Pairing a minibinder with a strand of a phage tail sheath protein

An accessible β-strand offers a binder backbone groups for hydrogen bonding, but those groups are alike in almost every strand, so recognition also depends on the surrounding side chains. On the gpL-like phage tail sheath protein from Micrococcaceae, such a strand lies beside a helix, in a patch that mixes nonpolar, polar and charged residues. A binder must cover this patch while compensating for the water it displaces.

The target sequence, possibly one domain of the protein, is: MTEPGGFEQDGAALVDALNLTVLAVHGVSELFPPRSVAHSAADQLAAAIRGDEAPKLRTVLIEEYDGGVKVTARIGVEVAAKTPEVVTAVASAIRTFMASEIDEKVHCVASVQAVSIQ

The starting minibinder, of 82 residues, is: SKKQKVFVSFEYEAGAKADSEAAEKLKSLFNAVFSDKKKKFDASDEEAKELLERFWEVFEKFAKKAGKSSGGSFEFTFEFED

The two are predicted to dock like this:
């Protein structure tokens, strides 16, 4: 029997659940790290990483954006899968997760980035 | 059922310090196909998938030609908003 008093909903737990949700979508081969921290988004990423939880390299990024939240997932797509189908399914999974697990009044933007290193 | 706003944009990254010839070509091809860097439209999930499939077929052809010479990476961003 595991101990009661598990996790409360917080930023790290939310991110972990979103990562699992994205990785569970058929056709997703992997998550890539957020874009370079040397970019203009470095301050926001540094604040998220500097939290007391150990940051994950291969993770979604959650940002507050203009009255809502934006969830960004950089994904690899399996060779046999069709990228548009996978991207659309990932976006739907993210928005559905956020609506059911957070406040459905919060406006959610799902940004899915299909990364090719071929 | 519910319509959503879809944004499409393209980024190519060959390396922080390099002005890649492949990156310039790919940007030029993207701009030749689109009059701006982002397209905004309302679509259901099924309509968005169909539109993205048509776009991806065109883009994949251009990216295939350009990517053979450079070995860089590119990414294609799809943003979905209720």
């Amino acid at each position: 029997m595991t101990e009661p008093g598990g996790f409360e909903q917080d930023g790290a737990a939310l991110v972990d659940a979103l990562n699992l949700t994205v990785l569970a979508v058929h056709g997703v081969s992997e998550l890539f790290p957020p874009r370079s921290v040397a970019h203009s988004a470095a301050d926001q990423l540094a604040a998220a990483i500097r939290g007391d939880e150990a940051p994950k390299l291969r993770t979604v990024l959650i940002e507050e954006y203009d009255g809502g939240v934006k969830v960004t997932a950089r994904i690899g797509v399996e060779v046999a899968a069709k990228t548009p189908e996978v991207v659309t399914a990932v976006a739907s999974a993210i928005r559905t997760f956020m609506a059911s697990e957070i406040d459905e009044k919060v406006h959610c933007v799902a940004s899915v980035q299909a990364v090719s290193i071929q | 059922s519910k319509k959503q706003k879809v944004f499409v944009s393209f980024e190519y990254e060959a390396g922080a310090k390099a002005d890649s010839e492949a990156a310039e070509k790919l940007k030029s091809l993207f701009n030749a196909v689109f009059s701006d860097k982002k397209k905004k439209f309302d679509a259901s999930d099924e309509e968005a998938k169909e539109l993205l499939e048509r776009f991806w077929e065109v883009f994949e052809k251009f990216a295939k030609k350009a990517g053979k010479s450079s070995g860089g990476s590119f990414e294609f961003t799809f943003e979905f908003e209720d």

All structures and binding effects described here are computational predictions, not laboratory measurements. In the starting model, the binder's third strand pairs with the target from Ala110 to Ser116, and its second helix rests against target Thr83, Pro84 and Glu85. Each variant carries substitutions in the binder and is compared with the baseline, the best design up to that point.

Glu53Gly with Glu75Ile produces tighter predicted binding than the starting design. Glycine in the second helix removes a negative charge near target Glu85, plausibly relieving repulsion. In the third strand, Ile75 gives up salt bridges to target Arg35 and Arg74 and makes only light contacts. Either substitution could be responsible, and both enter the baseline.

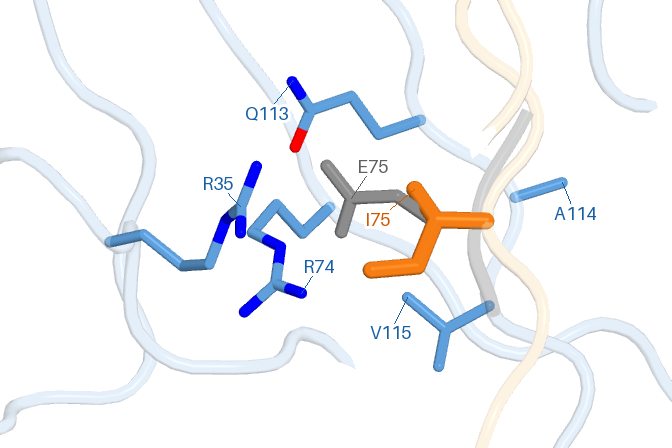
Glu75Ile beside target Arg35, Arg74, Gln113 and Val115, with the old side chain gray, the new one orange and target residues blue. These views use one predicted model apiece and draw its polar contacts as dashes; a bond that most other predictions lack is treated as absent in the text.

The variant with Gly71Asn and Glu79Tyr is expected to bind less tightly than the baseline. Asn71, in a loop, only grazes target Gln118. On the third strand, Tyr79 still lies against target Lys70 and Ser111, but without glutamate's salt bridge to the former or hydrogen bond to the latter, a likely cause of the decline.

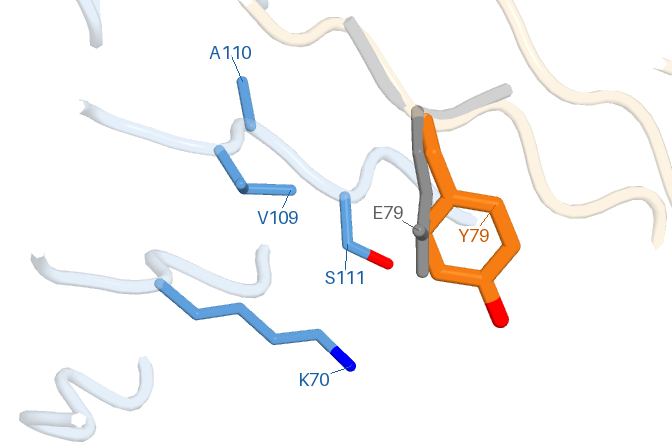
Glu79Tyr with target Lys70, Val109 and Ser111.

For predicted binding, Leu52Lys with Phe76Ile is harmful. In the baseline, Leu52 of the second helix covers target Pro84, and the backbone of Phe76 pairs with target Ala114. The variant cannot be placed reliably on the target, so a penalty for bringing charge to the proline ring is only a conjecture.

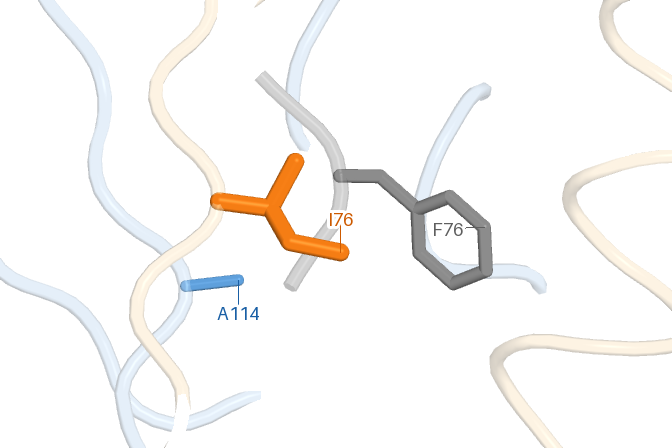
Phe76Ile with target Ala114.

Leu52Lys, Trp56Phe and Ala63Ile, all in the second helix, produce looser modelled binding. Phe56 preserves the contacts with target Thr83 and Pro84, and Ile63 reaches target Ser116, but Lys52 hardly meets Pro84. Binder Lys49 also leaves target Glu85 and Thr88, and binder Gln4 loses its hydrogen bond to target Arg95, suggesting a poorer fit along the target helix.

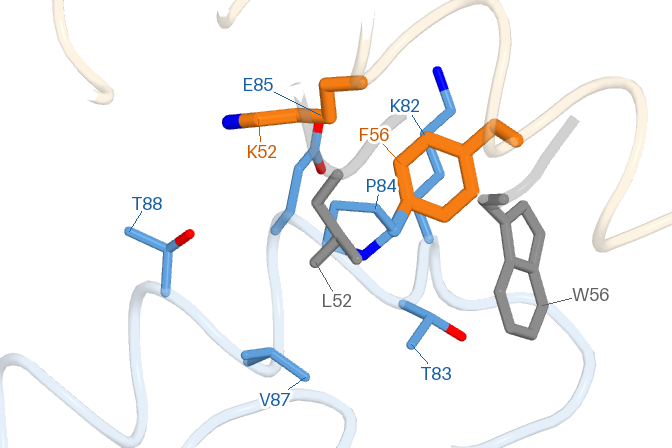
Trp56Phe and Leu52Lys with target Thr83, Pro84, Glu85 and Thr88.

The variant with Phe76Leu and Asp82Glu is predicted to bind about as well as the baseline, and is not retained. Leu76 keeps the backbone bond to target Ala114, while the longer terminal Glu82 loses the salt bridge to target Arg95. Unless the effects cancel, neither that bridge nor the aromatic ring seems essential.

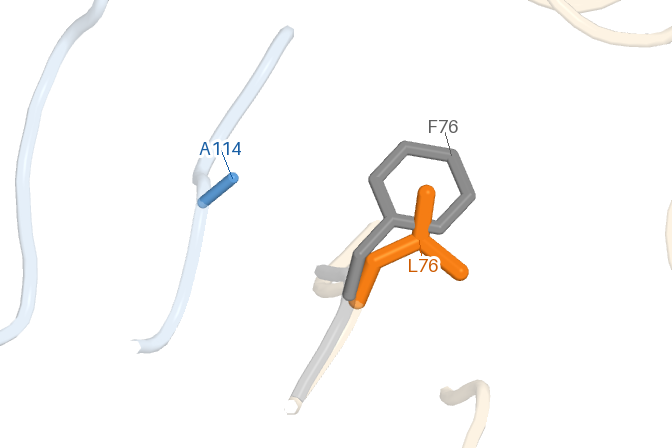
Phe76Leu with target Ala114.

For computed binding, Gly71Gln with Gly72His is inconsequential, and the baseline stands. Gln71 merely brushes target Gln118, and His72 makes the same backbone hydrogen bond to it that glycine does. This loop apparently has room for larger side chains but gains little from these.

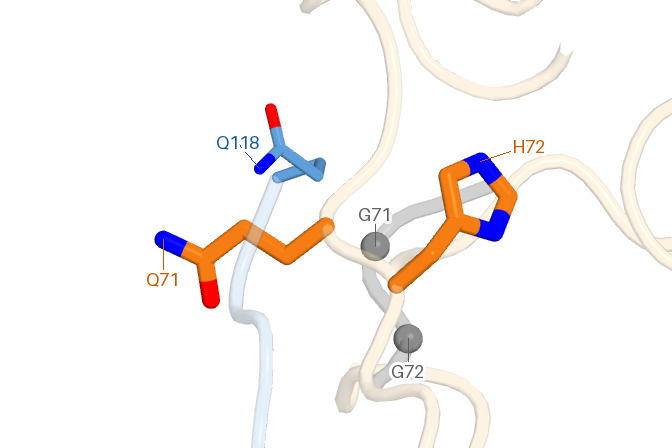
Gly72His and Gly71Gln with target Gln118.

Lys40His with Phe74Tyr produces tighter predicted binding, and both are carried forward. Position 40, in the second strand, has no persistent target contact before or after. Tyr74 adds a hydroxyl but, like phenylalanine, pairs with the backbone of target Ser116 and rests on Gln118. The contacts do not explain the gain.

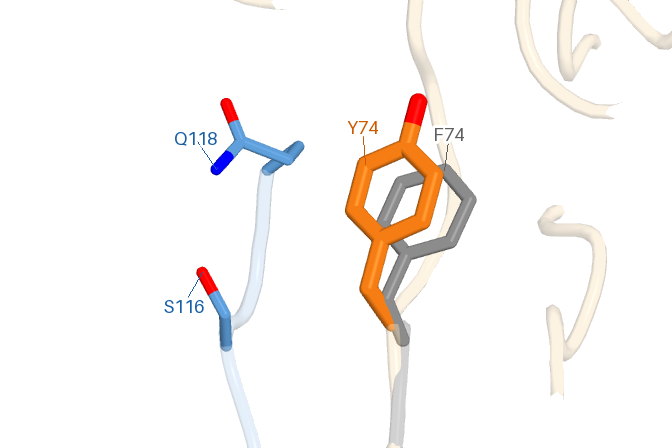
Phe74Tyr with target Ser116 and Gln118.

The variant with Gln4Ala, Gly53Arg and Phe76Ile is expected to bind less tightly. Alanine in the first strand cannot make glutamine's hydrogen bond to target Arg95, which instead forms a salt bridge with binder Asp45. Arg53 scarcely reaches target Pro84, and Ile76 keeps its backbone pairing. The lost bond may matter, but its effect is not isolated.

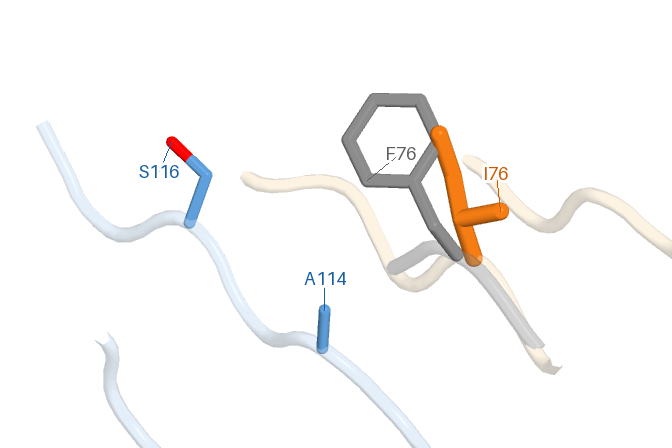
Phe76Ile with target Ala114 and Ser116.

For predicted binding, the combination of Trp56Gly, Glu81Ile and Asp82Gln is very harmful. No reliable complex emerges. The substitutions remove the large ring covering target Thr83 and Pro84, the side chain that hydrogen-bonds to target His107, and the charge paired with target Arg95. Glycine may also destabilize the binder's second helix.

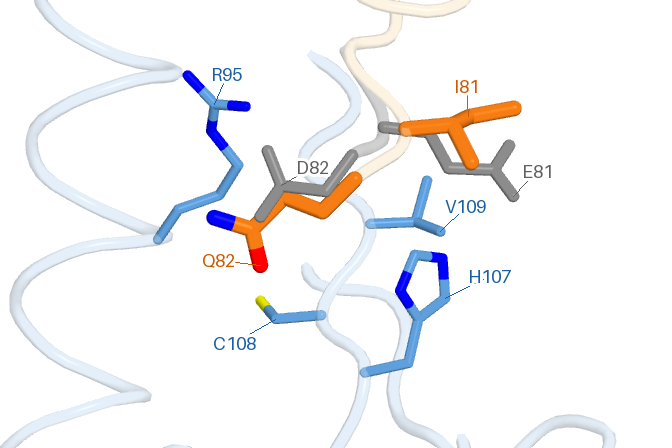
Glu81Ile and Asp82Gln with target Arg95, His107 and Val109.

Glu13Asp with Glu79Pro produces far looser modelled binding, and the binder's placement becomes uncertain. Aspartate shortens a first-strand side chain that forms a salt bridge with target Arg35. Proline removes the charge facing target Lys70 and, with its constrained backbone and missing amide hydrogen, probably distorts the pairing strand.

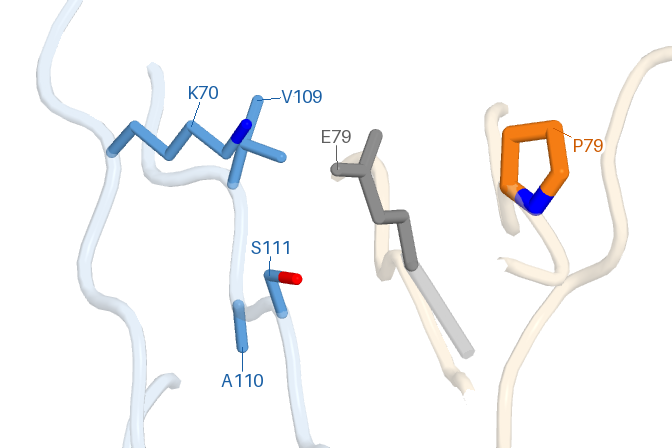
Glu79Pro with target Lys70, Ala110 and Ser111.

The variant with Lys25Arg, Leu29Ala and Phe76Ile is predicted to bind more tightly and becomes the baseline. Positions 25 and 29, in the first helix, make no lasting target contact. Ile76 keeps its backbone bond to target Ala114, while binder Tyr74, Ile75 and Phe78 gain contacts with target Ser116, Arg74 and Thr83, respectively. A β-branched residue may help the strand settle, but Phe76Ile also appears in two unfavorable variants, so any benefit may depend on the accompanying substitutions.

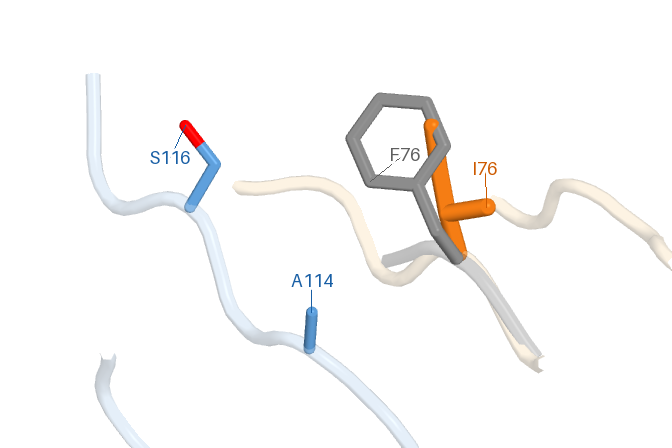
Phe76Ile beside target Ala114 and Ser116.

For computed binding, Leu52Arg with Gly71Asn and Phe78Leu is very harmful. In the baseline, Phe78 on the third strand lies against target Thr83 and Val87, and Leu52 against target Pro84, whereas Gly71 is peripheral. The variant has no dependable bound structure, perhaps because two nonpolar contact sites are disturbed together.

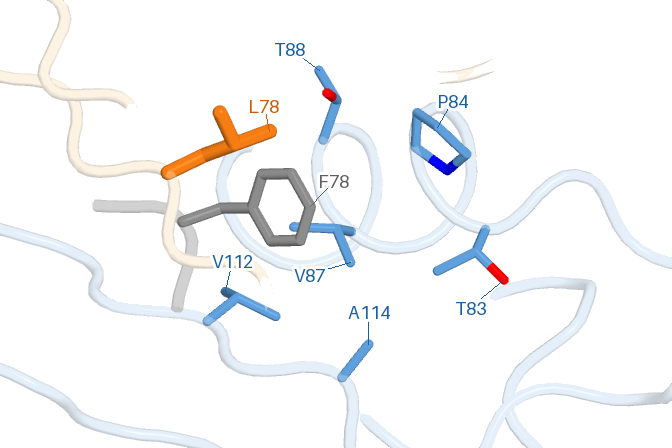
Phe78Leu with target Thr83, Pro84, Val87 and Val112.

Lys49Leu with Glu81Lys produces looser predicted binding. Leu49 removes a positive charge beside target Glu85 and only skims the target helix. Lys81 stays against target Val109 but loses the hydrogen bond to His107. Binder Trp56 also shifts off target Pro84, and new hydrogen bonds to target Thr83 and Gln113 apparently fail to compensate.

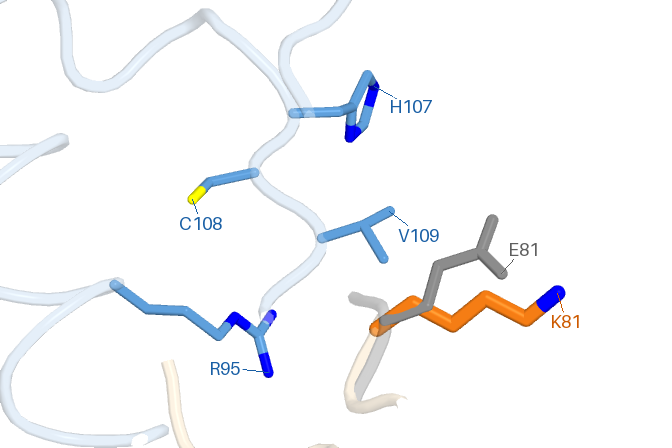
Glu81Lys with target Arg95, His107 and Val109.

The variant with Glu13Arg, Phe78Arg and Glu79Met is expected to bind far less tightly. Its geometry is unresolved, but the baseline suggests reasons. Arg78 would bring charge against nonpolar target Val87, Met79 cannot form a salt bridge with target Lys70, and Arg13 could be repelled by target Arg74.

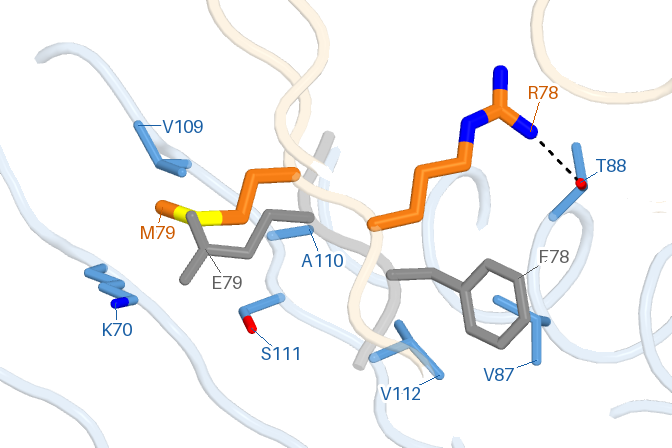
Phe78Arg and Glu79Met with target Lys70, Val87, Ser111 and Val112.

For modelled binding, Phe78Pro with Glu79Asp is very harmful, leaving no trustworthy complex. Proline lacks both the ring that meets target Val87 and an amide hydrogen for pairing with target Val112. Aspartate keeps the negative charge but may fall short of target Lys70.

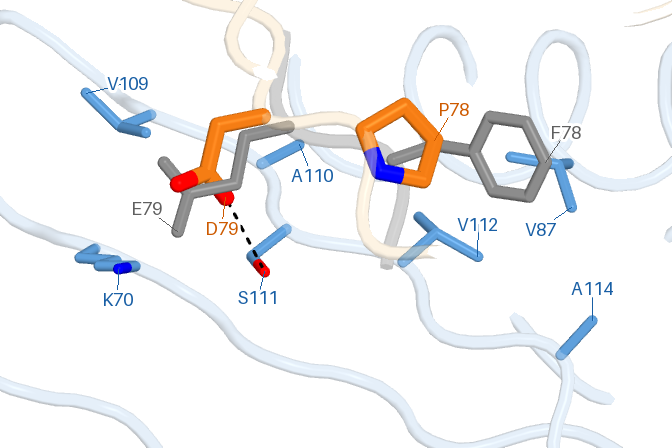
Phe78Pro and Glu79Asp with target Lys70, Val87 and Val112.

Ile75Leu, Ile76Val and Glu79Tyr produce far looser predicted binding. Leu75 moves from target Arg74 to Arg35, and Val76 retains its backbone bond. Tyr79 abandons target Lys70 for Val37 and His39, hydrogen-bonding to the valine's backbone. Meanwhile binder Leu52 loses target Pro84 and binder Phe78 loses target Thr83, so the new contacts seem a poor exchange for the salt bridge and helix packing.

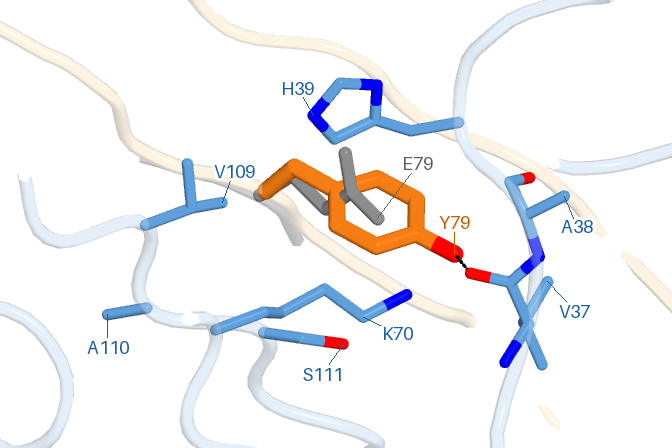
Glu79Tyr with target Val37, His39, Lys70 and Ser111.

The variant with Trp56Tyr and Phe78Leu is predicted to bind far less tightly. Tyr56 still meets target Thr83 and Pro84. Leu78 keeps its backbone pairing and its contact with target Val87 but no longer reaches Thr83, and binder Phe80 loses Val87. The two smaller side chains probably underfill the space against the target helix.

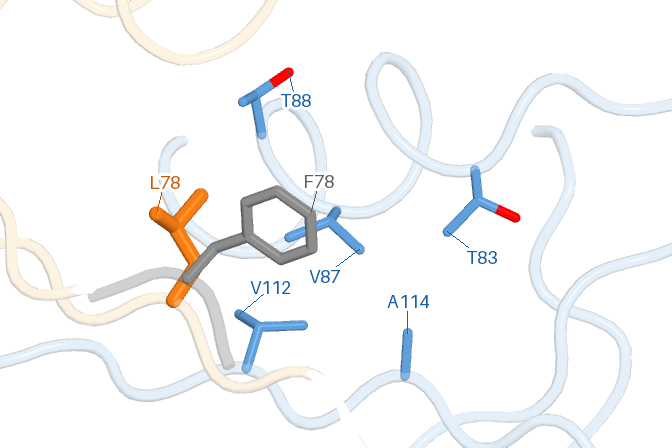
Phe78Leu with target Thr83, Val87 and Val112.

For computed binding, Glu13Arg with Ala48Lys and Phe78Ile is very harmful, and no bound arrangement is well supported. Ala48, in the second helix, has no stable target contact to lose, while Arg13 would lie near the like-charged target Arg74. Isoleucine is nonpolar and suits a strand, but may not span target Thr83 and Val87 as phenylalanine does.

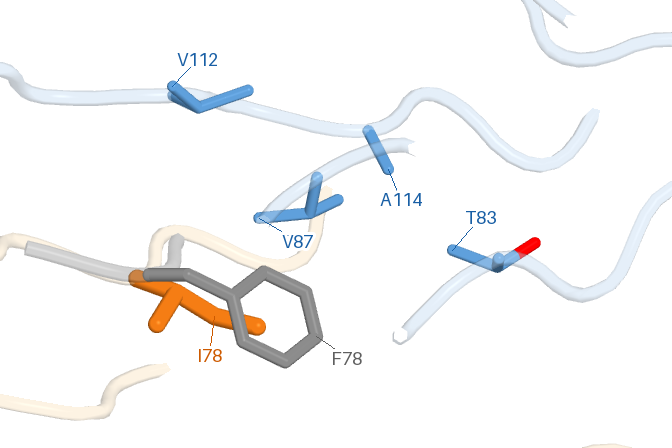
Phe78Ile with target Thr83, Val87, Val112 and Ala114.

Ala22Leu with Tyr74Met produces tighter predicted binding, and both are kept. Position 22, in the first helix, stays clear of the target, and the flexible Met74 preserves tyrosine's backbone bond and packing with target Ser116. Binder Thr77 gains a hydrogen bond to target Gln113, while binder Ile75 loses its packing on target Arg74 and binder Asp82 its backbone bond to target His107. These exchanges do not clearly account for the improvement.

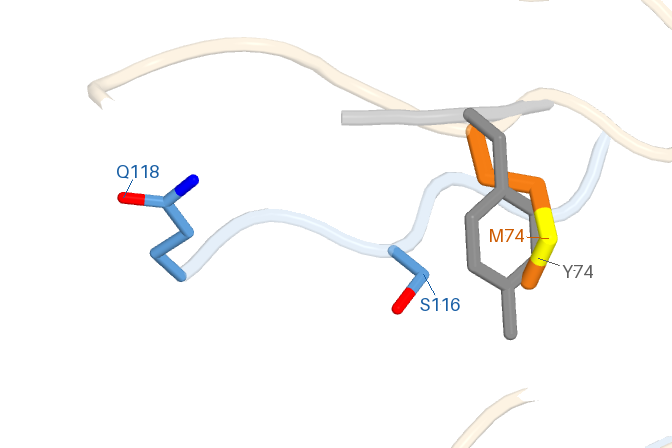
Tyr74Met with target Ser116 and Gln118.

This variant is the best design overall, with a confidently modelled interface and far better predicted binding than the start. It carries Ala22Leu, Lys25Arg, Leu29Ala, Lys40His, Glu53Gly, Phe74Met, Glu75Ile and Phe76Ile.

Its sequence is: SKKQKVFVSFEYEAGAKADSELAERLKSAFNAVFSDKKKHFDASDEEAKELLGRFWEVFEKFAKKAGKSSGGSMIITFEFED

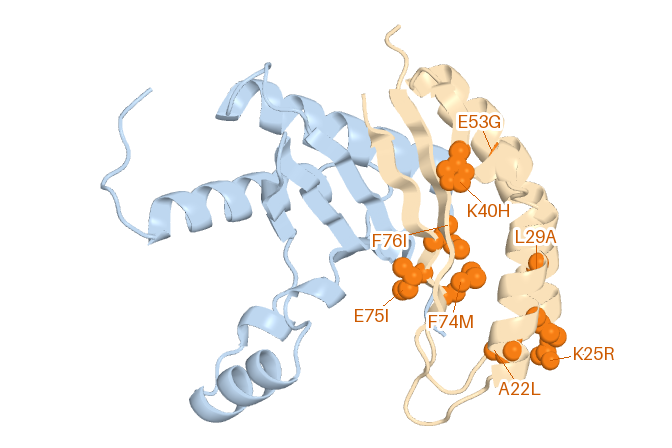
The final complex, with the target pale blue, the binder pale orange and side chains that differ from the start as orange spheres.

The predictions favor a binder that extends the target's sheet, with the backbones of binder positions 74, 76, 78 and 80 paired to target Ser116, Ala114, Val112 and Ala110. Positions 74 and 76 accept several largely nonpolar side chains, with methionine and isoleucine in the best design. Position 78 appears to need phenylalanine, since every variant replacing it fares far worse, although each also carries other substitutions. Binder Phe78, Phe80, Leu52 and Trp56 together form a bulky nonpolar surface against the target helix from Thr83 to Ala91.

Around that surface, the predictions favor complementary polar groups: binder Glu79 for target Lys70, Glu81 for target His107, Lys49 beside target Glu85, and Gln4 for target Arg95. The starting salt bridges from binder positions 75 and 82 seem dispensable. With the caution that no substitution is tested alone, the features to avoid in the binder are proline in the pairing strand, smaller residues at 56 and 78, positive charge at 52, loss of glutamate at 79, and possibly an acid at 53 facing target Glu85.